# Mutating a nanobody against an archaeal PadR family regulator

The target is a PadR family transcriptional regulator from Archaea: MLCVSAICMCGHGHGPCHYPAVGLVQLLILRVLHERPSHGYQIMDELEKMTSMKYIPEAGAVYTILRRMEERGLVTSEWKKKQSGADRRVYTLTEAGVEALKEGLKAVKTRTELMDSLVQFYDAHFAEKEEGGDA

The starting nanobody, numbered sequentially along its chain: EVQLVESGGGLVQPGGSLRLSCVGSGRTSDIISTGWYRQAPGQEPEFLARIFRSGAAFYADSVKGRFTISRDLAKSTVYLQMDYLKPEDTAVYYCNALDFGFENDAWGQGTQVTVSS

A model of the two together, with the target as the first chain:
């Protein structure tokens, strides 16, 4: 069974888990690779920046996600030799990976619109403003 | 949960054709793409093709021109048409559903394809 969360222990009913929802980490990784080919810890660094340091991914989880993406044809990888430092596996987004990002972002957009409608309902009926009372 | 069941595998002569089916059930409305893979004994799994909800289809270079992925959304079914089959195509074929929302990655149990003279 494949773990689809960057932290497989989240959602087991013990204590709050403040990490992004399942699937969001995958979309963030695709975003990073859409900007440029990247190696694994550069991806982790960008994830931390994107989440304002609220998400600190485990390296193993990120590499597991990247391997799954490559198995699914969403990314490719190759070893890059460096003049200094260790060789690094560099990941590149494929055309299918771009399509996955687009389709995933469409799904996020629809969910965000639903969330906005729930916030509007809260503002209209429960917000502490004089207009948002028991309408 | 999403459940996937592959069918349509079997024994075929070189140059022949087969059509595989991947039938989905459960919470299929959140699937954004379905892919086909194969694995021969002692080999790593190989990506073959993927079709997105948009209808966009993508293929591995190894099968371009011989394999065609398609779908019937009303039946929650994705097909892999395999033409000009070669002995090298012998493998267990799996389908996979991908969702970026709240759904897990789903895999079928596989269907055996054997290309033998």
């Amino acid at each position: 069974m494949l773990c689809v969360s960057a932290i497989c222990m989240c959602g087991h009913g013990h204590g709050p888990c403040h990490y992004p929802a399942v699937g969001l980490v995958q979309l963030l990784i695709l975003r990073v690779l859409h900007e440029r080919p990247s190696h694994g810890y550069q991806i982790m660094d960008e994830l931390e920046k994107m989440t304002s340091m609220k998400y600190i991914p485990e390296a193993g989880a990120v590499y597991t996600i990247l391997r799954r993406m490559e198995e699914r044809g969403l990314v490719t990888s190759e070893w890059k030799k460096k003049q200094s430092g260790a060789d690094r596996r560099v990941y590149t987004l494929t055309e299918a990976g771009v399509e996955a990002l687009k389709e995933g972002l469409k799904a996020v957009k629809t969910r965000t619109e639903l969330m906005d409608s729930l916030v509007q309902f809260y503002d209209a009926h429960f917000a502490e403003k004089e207009e948002g009372g028991d309408a | 949960e999403v459940q996937l069941v592959e069918s349509g595998g079997g024994l075929v002569q070189p140059g022949g054709s087969l059509r595989l089916s991947c039938v989905g059930s459960g919470r299929t409305s959140d699937i954004i793409s379905t892919g086909w893979y194969r694995q021969a004994p002692g080999q790593e799994p190989e990506f073959l093709a993927r079709i997105f909800r948009s209808g966009a289809a993508f293929y591995a270079d190894s099968v371009k021109g011989r394999f065609t992925i398609s779908r019937d959304l009303a039946k929650s079914t994705v097909y892999l048409q395999m033409d000009y089959l070669k002995p090298e195509d012998t493998a267990v074929y799996y389908c996979n559903a991908l969702d970026f929302g709240f759904e897990n990655d789903a895999w079928g149990q596989g269907t055996q394809v054997t290309v033998s003279s």

All structures and binding effects here are a model's predictions, presumably reasonable, but none is measured.

Round 1. F52W and L98D change the binder's CDR2 Phe52, which rests on the target's Ala96, Glu99, Ala100 and Glu103, and CDR3 Leu98, which lies against target Arg72. Checked in silico, the pair looks like a downgrade, and the starting design remains the baseline. No reliable complex emerges. Tryptophan may be too bulky for that helix face, or aspartate a poor substitute for a nonpolar contact.

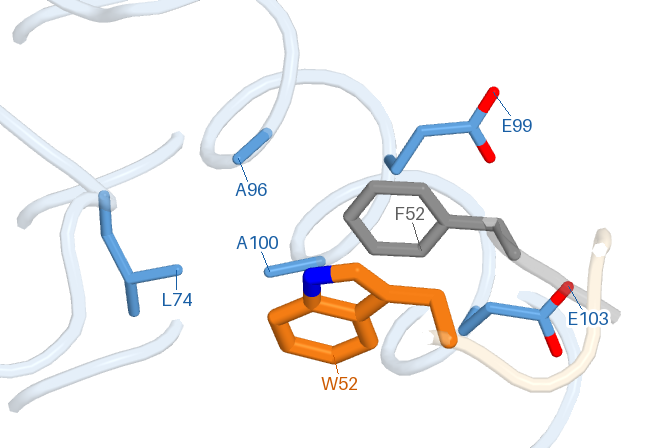
F52W near target Ala96, Glu99, Ala100 and Glu103, with the old side chain gray, the new one orange and target residues blue. Dashes in these pictures mark polar contacts in a single prediction; a bond that most other predictions lack is treated as absent in the text.

Round 2. F100Y and G101N alter CDR3, where Phe100 only grazes target Gly104 and Gly101 brushes target Val22 and Gly23. Computed binding is tighter, and both mutations enter the baseline. Tyr100 lies against target Glu103 and Ala107 and makes a main-chain hydrogen bond with Gly23, while Asn101 touches only lightly. Binder Phe102 gains a backbone hydrogen bond to target Arg72, though Phe52 loses target Glu103. The loop probably seats better, through either mutation or both.

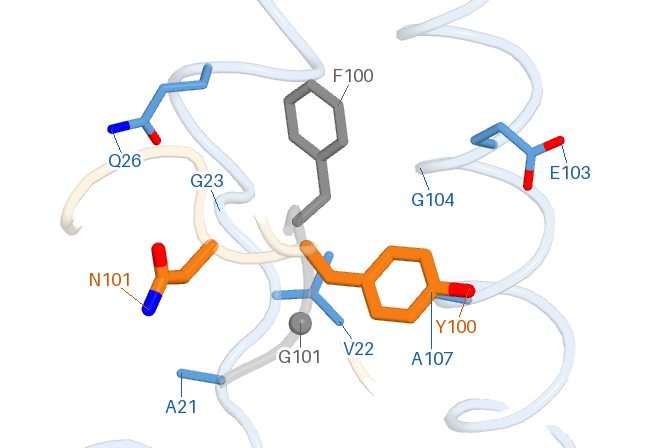
F100Y and G101N with target Ala21, Val22, Gly23, Gln26, Glu103 and Ala107.

Round 3. F52H and L98M replace the ring on target Ala96, Glu99 and Ala100 and the leucine on target Arg72. With these applied, binding is predicted to fall steeply, so the baseline stands. The model cannot place this binder reliably. Polar histidine may suit the small alanines poorly, but methionine could also contribute.

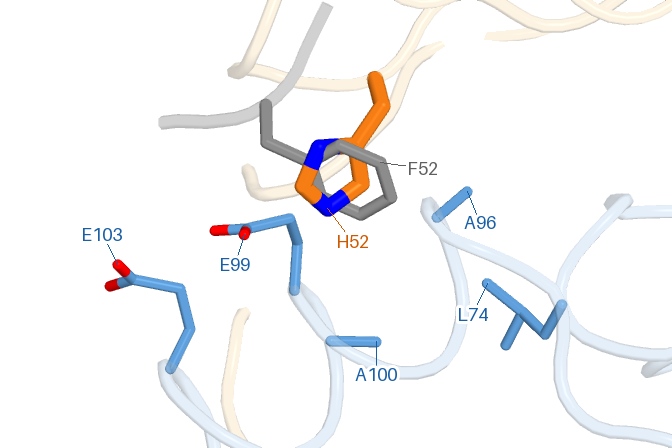
F52H beside target Ala96, Glu99, Ala100 and Glu103.

Round 4. F58V shortens the CDR2 residue covering target Glu95, Ala96 and Glu99. It strongly disfavors predicted binding and is dropped. No dependable docking remains, and this single mutation is responsible. Valine is still hydrophobic, so what matters is probably the ring's reach and flat face across the alanine and the glutamate stems.

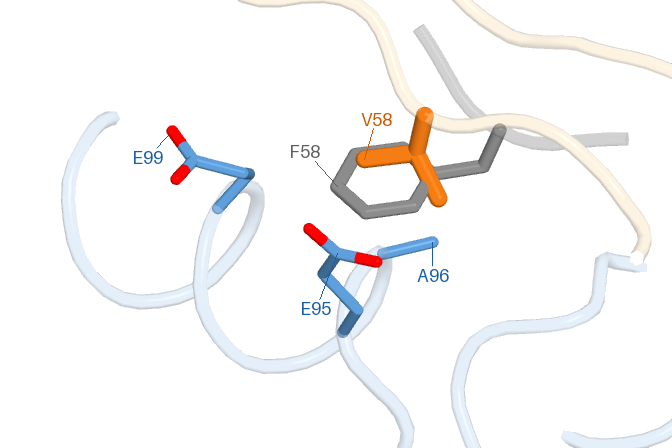
F58V opposite target Glu95, Ala96 and Glu99.

Round 5. I32L swaps isomers in CDR1, where Ile32 leans on target Glu103. In silico this looks like an upgrade, and it joins the baseline. Leu32 touches the same glutamate, while binder Tyr100 loses its contact there. The contacts don't explain the gain, though leucine's different branching may fit more comfortably.

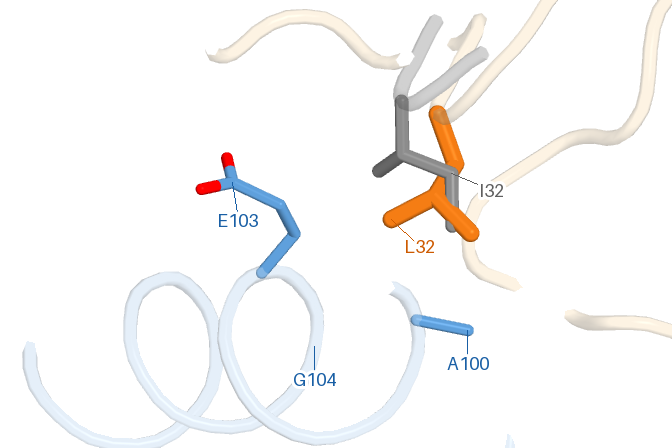
I32L next to target Ala100, Glu103 and Gly104.

Round 6. L98D, on its own, puts an acid where the CDR3 leucine meets target Arg72. Computed binding is much weaker, and Leu98 stays. Asp98 does form a salt bridge with Arg72, but the binder shifts. It picks up polar contacts with target Arg68 and Arg111, yet loses the hydrogen bonds from Tyr37, Arg50 and Tyr100 to the target backbone, and Arg50 ends up near the like-charged Arg72. The salt bridge apparently cannot pay for that rearrangement.

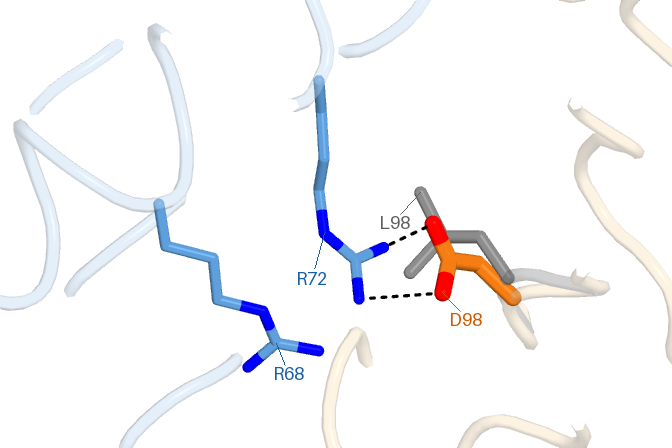
L98D with target Arg68 and Arg72, the old binder superposed on the new pose.

Round 7. A56N changes a CDR2 alanine touching target Glu99, and D105T removes a CDR3 salt bridge to target Arg72. With both applied, predicted binding goes up, and they are carried forward. Asn56 keeps the contact with Glu99 and adds a hydrogen bond, whereas Thr105 has no lasting partner. Binder Asn104 now hydrogen-bonds to Arg72 and Arg50 leans on it, while Tyr37 loses its bond to target Glu71 and Phe102 its contact with target Ala100. The amide plausibly suits Glu99, but the credit cannot be divided.

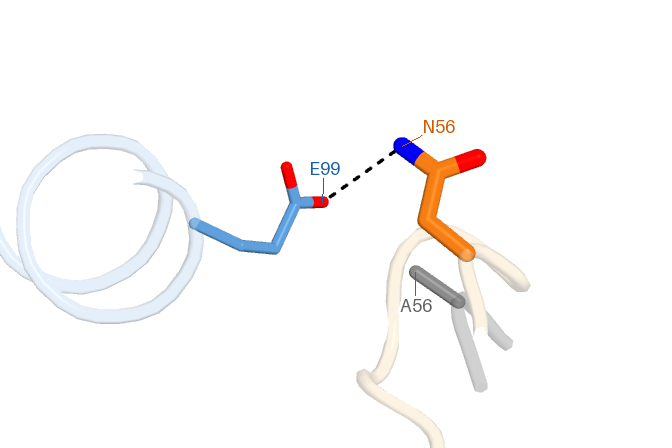
A56N beside target Glu99.

Round 8. D30W enlarges the CDR1 residue that sits on target Pro20. Its influence on predicted binding is about neutral, so the baseline keeps Asp30. Trp30 spreads over target Ala6, Pro20 and Val22. These residues may be too peripheral or mobile for extra coverage to help.

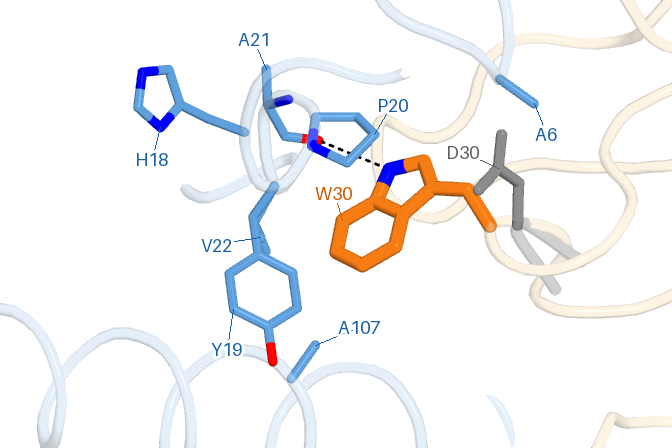
D30W among target Ala6, His18, Pro20 and Val22.

Round 9. N104I replaces the CDR3 amide that hydrogen-bonds to target Arg72. Modelled, it looks like a downgrade, and Asn104 is retained. Ile104 lies against the arginine but cannot accept its hydrogen bond. Binder Tyr37 and Asn101 gain contacts, while Arg50 loses its packing on Arg72 and Phe102 loses target Leu74. Arg72 seems to prefer a polar partner here.

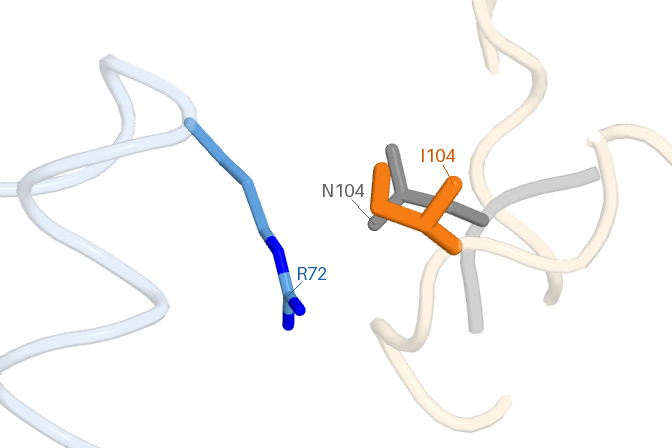
N104I next to target Arg72.

Round 10. L98V trims the CDR3 leucine on target Arg72, and Y100F removes the hydroxyl from the tyrosine that touches target Ala107 and bonds to Gly23. Computed binding is far weaker, and neither is kept. Both side chains retain their partners, but the main-chain bond to Gly23 disappears. That bond does not involve the hydroxyl, so either mutation may be displacing the loop indirectly.

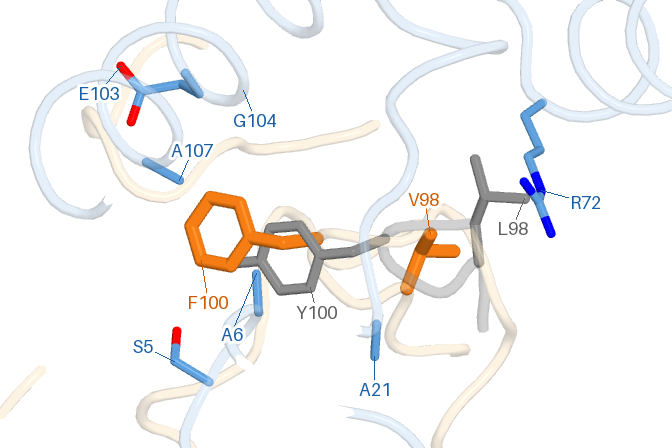
Y100F and L98V with target Ala21, Arg72, Glu103 and Ala107.

Round 11. F58N replaces the ring over target Glu95, Ala96 and Glu99, while E103K reverses the charge of the binder's own Glu103, a CDR3 residue that just brushes target Arg72. Together they are expected to reduce binding sharply, leaving the baseline unchanged. The model finds no convincing arrangement. Losing the ring could suffice, as in round 4, and lysine near arginine may add repulsion.

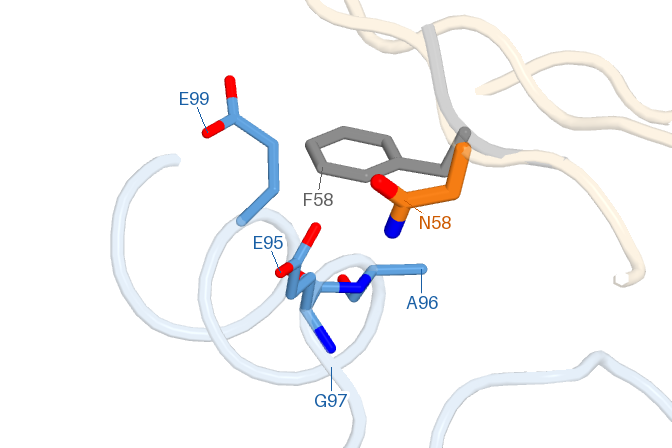
F58N overlaid on the earlier design's pose, with target Glu95, Ala96 and Glu99.

Round 12. D30E lengthens the CDR1 acid on target Pro20, and F58L puts leucine in place of the ring on target Glu95, Ala96 and Glu99. The pair heavily disfavors modelled binding and is discarded. No trustworthy complex forms. Since position 30 tolerates even tryptophan, suspicion falls mainly on Leu58.

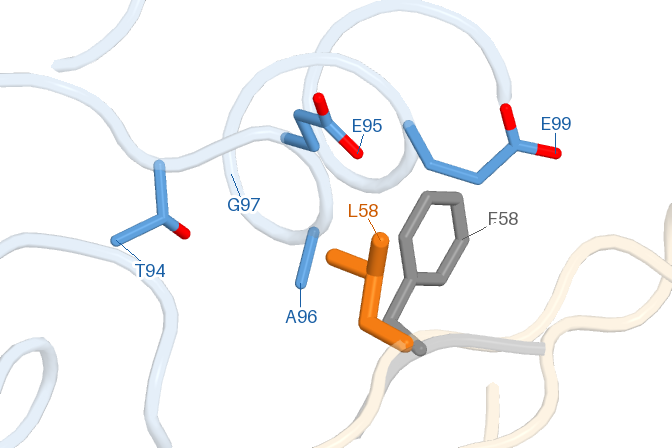
F58L set on the earlier design's pose, near target Glu95, Ala96 and Glu99.

Round 13. F52N and R53T change CDR2 neighbors: Phe52 covers target Ala96, Glu99 and Ala100, and Arg53 skims target Glu103. Checked in silico, this looks like a major downgrade, and the baseline holds. The binder's placement becomes uncertain. Asparagine probably covers the alanines poorly, and threonine gives up a positive charge near an acidic surface.

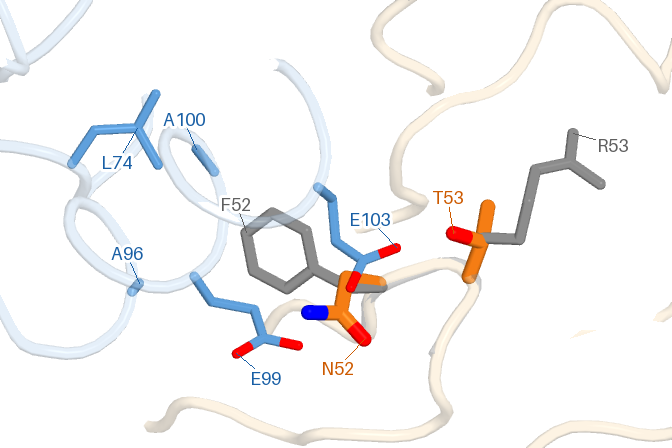
F52N and R53T superposed on the earlier design's pose, with target Ala96, Glu99, Ala100 and Glu103.

Round 14. F58L, at the ring on target Glu95, Ala96 and Glu99, is now paired with E103G, which strips the binder side chain grazing target Arg72. Computed binding is much weaker, so both are rejected. Again there is no reliable docking. Glycine may loosen CDR3, but the shared result with round 12 points toward leucine being an inadequate stand-in for the ring.

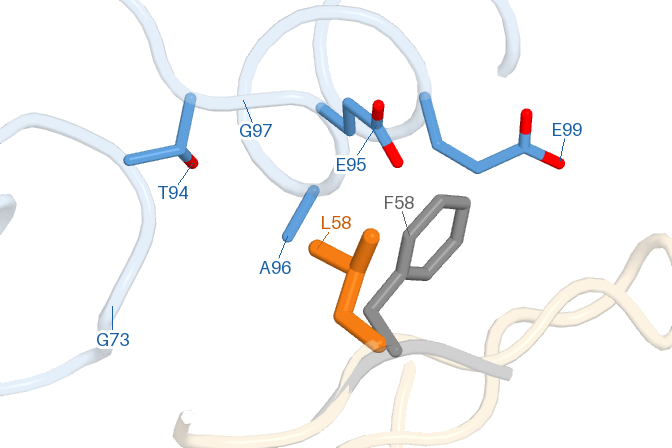
F58L laid onto the earlier design's pose, with target Glu95, Ala96 and Glu99.

Round 15. S54E replaces a CDR2 serine hydrogen-bonded to target Glu99, and F58Y adds a hydroxyl to the ring on target Glu95, Ala96 and Glu99. If both are applied, predicted binding goes down, and the baseline stays. Tyr58 preserves the ring's contacts and hydrogen-bonds to Glu99. Glu54 makes a salt bridge with target Lys106 but sits close to target Glu99 and Glu103. Repulsion is the likelier culprit, although tyrosine is not tested alone.

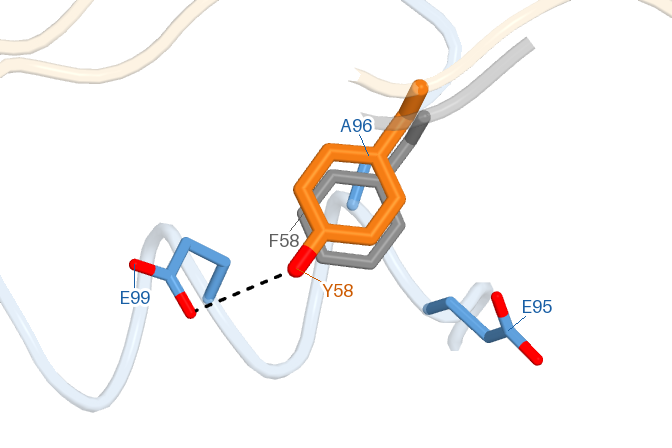
F58Y against target Glu95, Ala96 and Glu99.

Round 16. L32G removes the CDR1 side chain on target Glu103, and N101F enlarges the CDR3 asparagine, which in this baseline rests on target Ala21. They strongly disfavor predicted binding and are not adopted. Gly32 has no persistent contact. Phe101 reaches target Gly23, Leu24, Leu27, Ala107, Val108 and Arg111, but the binder shifts and its Tyr100 loses the bond to Gly23. The new hydrophobic contact seems to come at the expense of loop alignment, and the missing leucine may contribute.

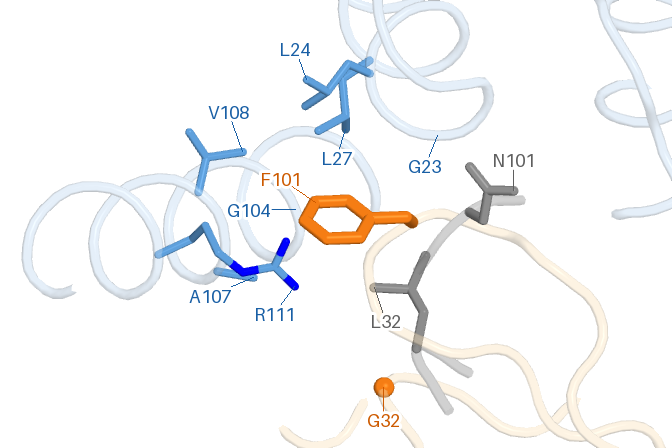
N101F and L32G with target Gly23, Leu24, Leu27, Ala107, Val108 and Arg111.

Round 17. Y100H and N101W change the CDR3 tyrosine engaging target Gly23 and Ala107 and the asparagine on target Ala21. In silico they look like a large downgrade, and the baseline is unchanged. His100 keeps Ala107, and Trp101 reaches target Gly23, Leu24 and Arg111, but the main-chain bond to Gly23 is gone again. A bulky residue 101 may push the loop out of register, or histidine may anchor it less well.

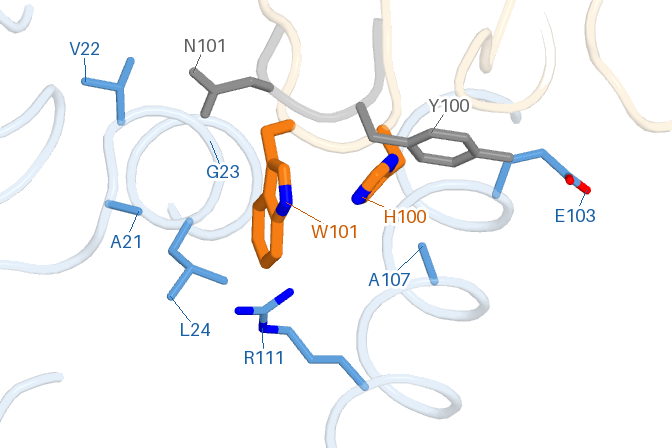
N101W and Y100H near target Ala21, Gly23, Leu24, Ala107 and Arg111.

Round 18. D30P alters the CDR1 residue on target Pro20, and F52G deletes the ring on target Ala96, Glu99 and Ala100. Computed binding is far weaker, and neither is kept. The model offers no credible complex. Glycine presumably leaves a gap against the helix, while proline could distort CDR1.

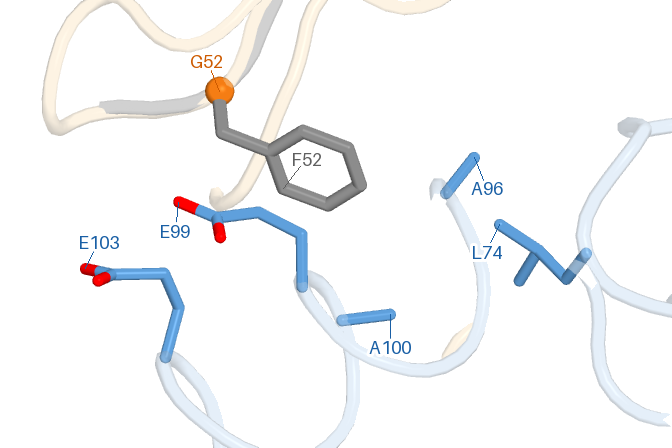
F52G overlaid on the earlier design's pose, with target Ala96, Glu99, Ala100 and Glu103.

The best design is the baseline from round 7, carrying I32L, A56N, F100Y, G101N and D105T. It is predicted to bind far better than the start, with moderate confidence in the modelled interface.

Its sequence is: EVQLVESGGGLVQPGGSLRLSCVGSGRTSDILSTGWYRQAPGQEPEFLARIFRSGNAFYADSVKGRFTISRDLAKSTVYLQMDYLKPEDTAVYYCNALDYNFENTAWGQGTQVTVSS

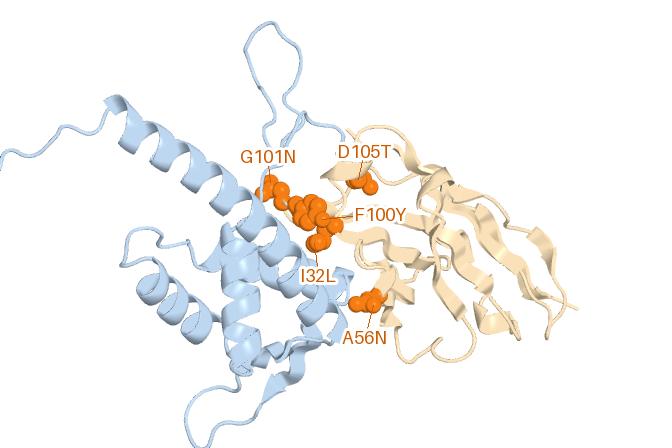
The final complex, with the target pale blue, the binder pale orange and the side chains that differ from the start as orange spheres.

Against the target helix bearing Ala96, Glu99 and Ala100, the predictions favor aromatic rings at binder positions 52 and 58. Every nonaromatic replacement at 58 loses a reliable complex. So does every replacement of Phe52, though always alongside another mutation. Around these rings, the favored residues are neutral hydrogen-bond donors for target Glu99, as Ser54 and Asn56 provide, and Leu32 against target Glu103.

At target Arg72, the predictions favor nonpolar contact from binder Leu98 and framework Phe47, an amide at 104, and Arg50 bonding to the target backbone. The salt bridge from binder position 105 appears dispensable. In CDR3, Tyr100 with a modest Asn101 supports the main-chain bond to target Gly23, which is lost in several much poorer designs. Binder Phe102, never mutated, lies against target Gln26, Leu27, Leu30 and Leu74.

The predictions argue against an acid at binder position 98, and probably against an acid at 54 or a large aromatic at 101, while extra bulk at 30 brings no clear gain. They favor keeping the rings seated and the bond to target Gly23 intact over adding contacts that move the binder.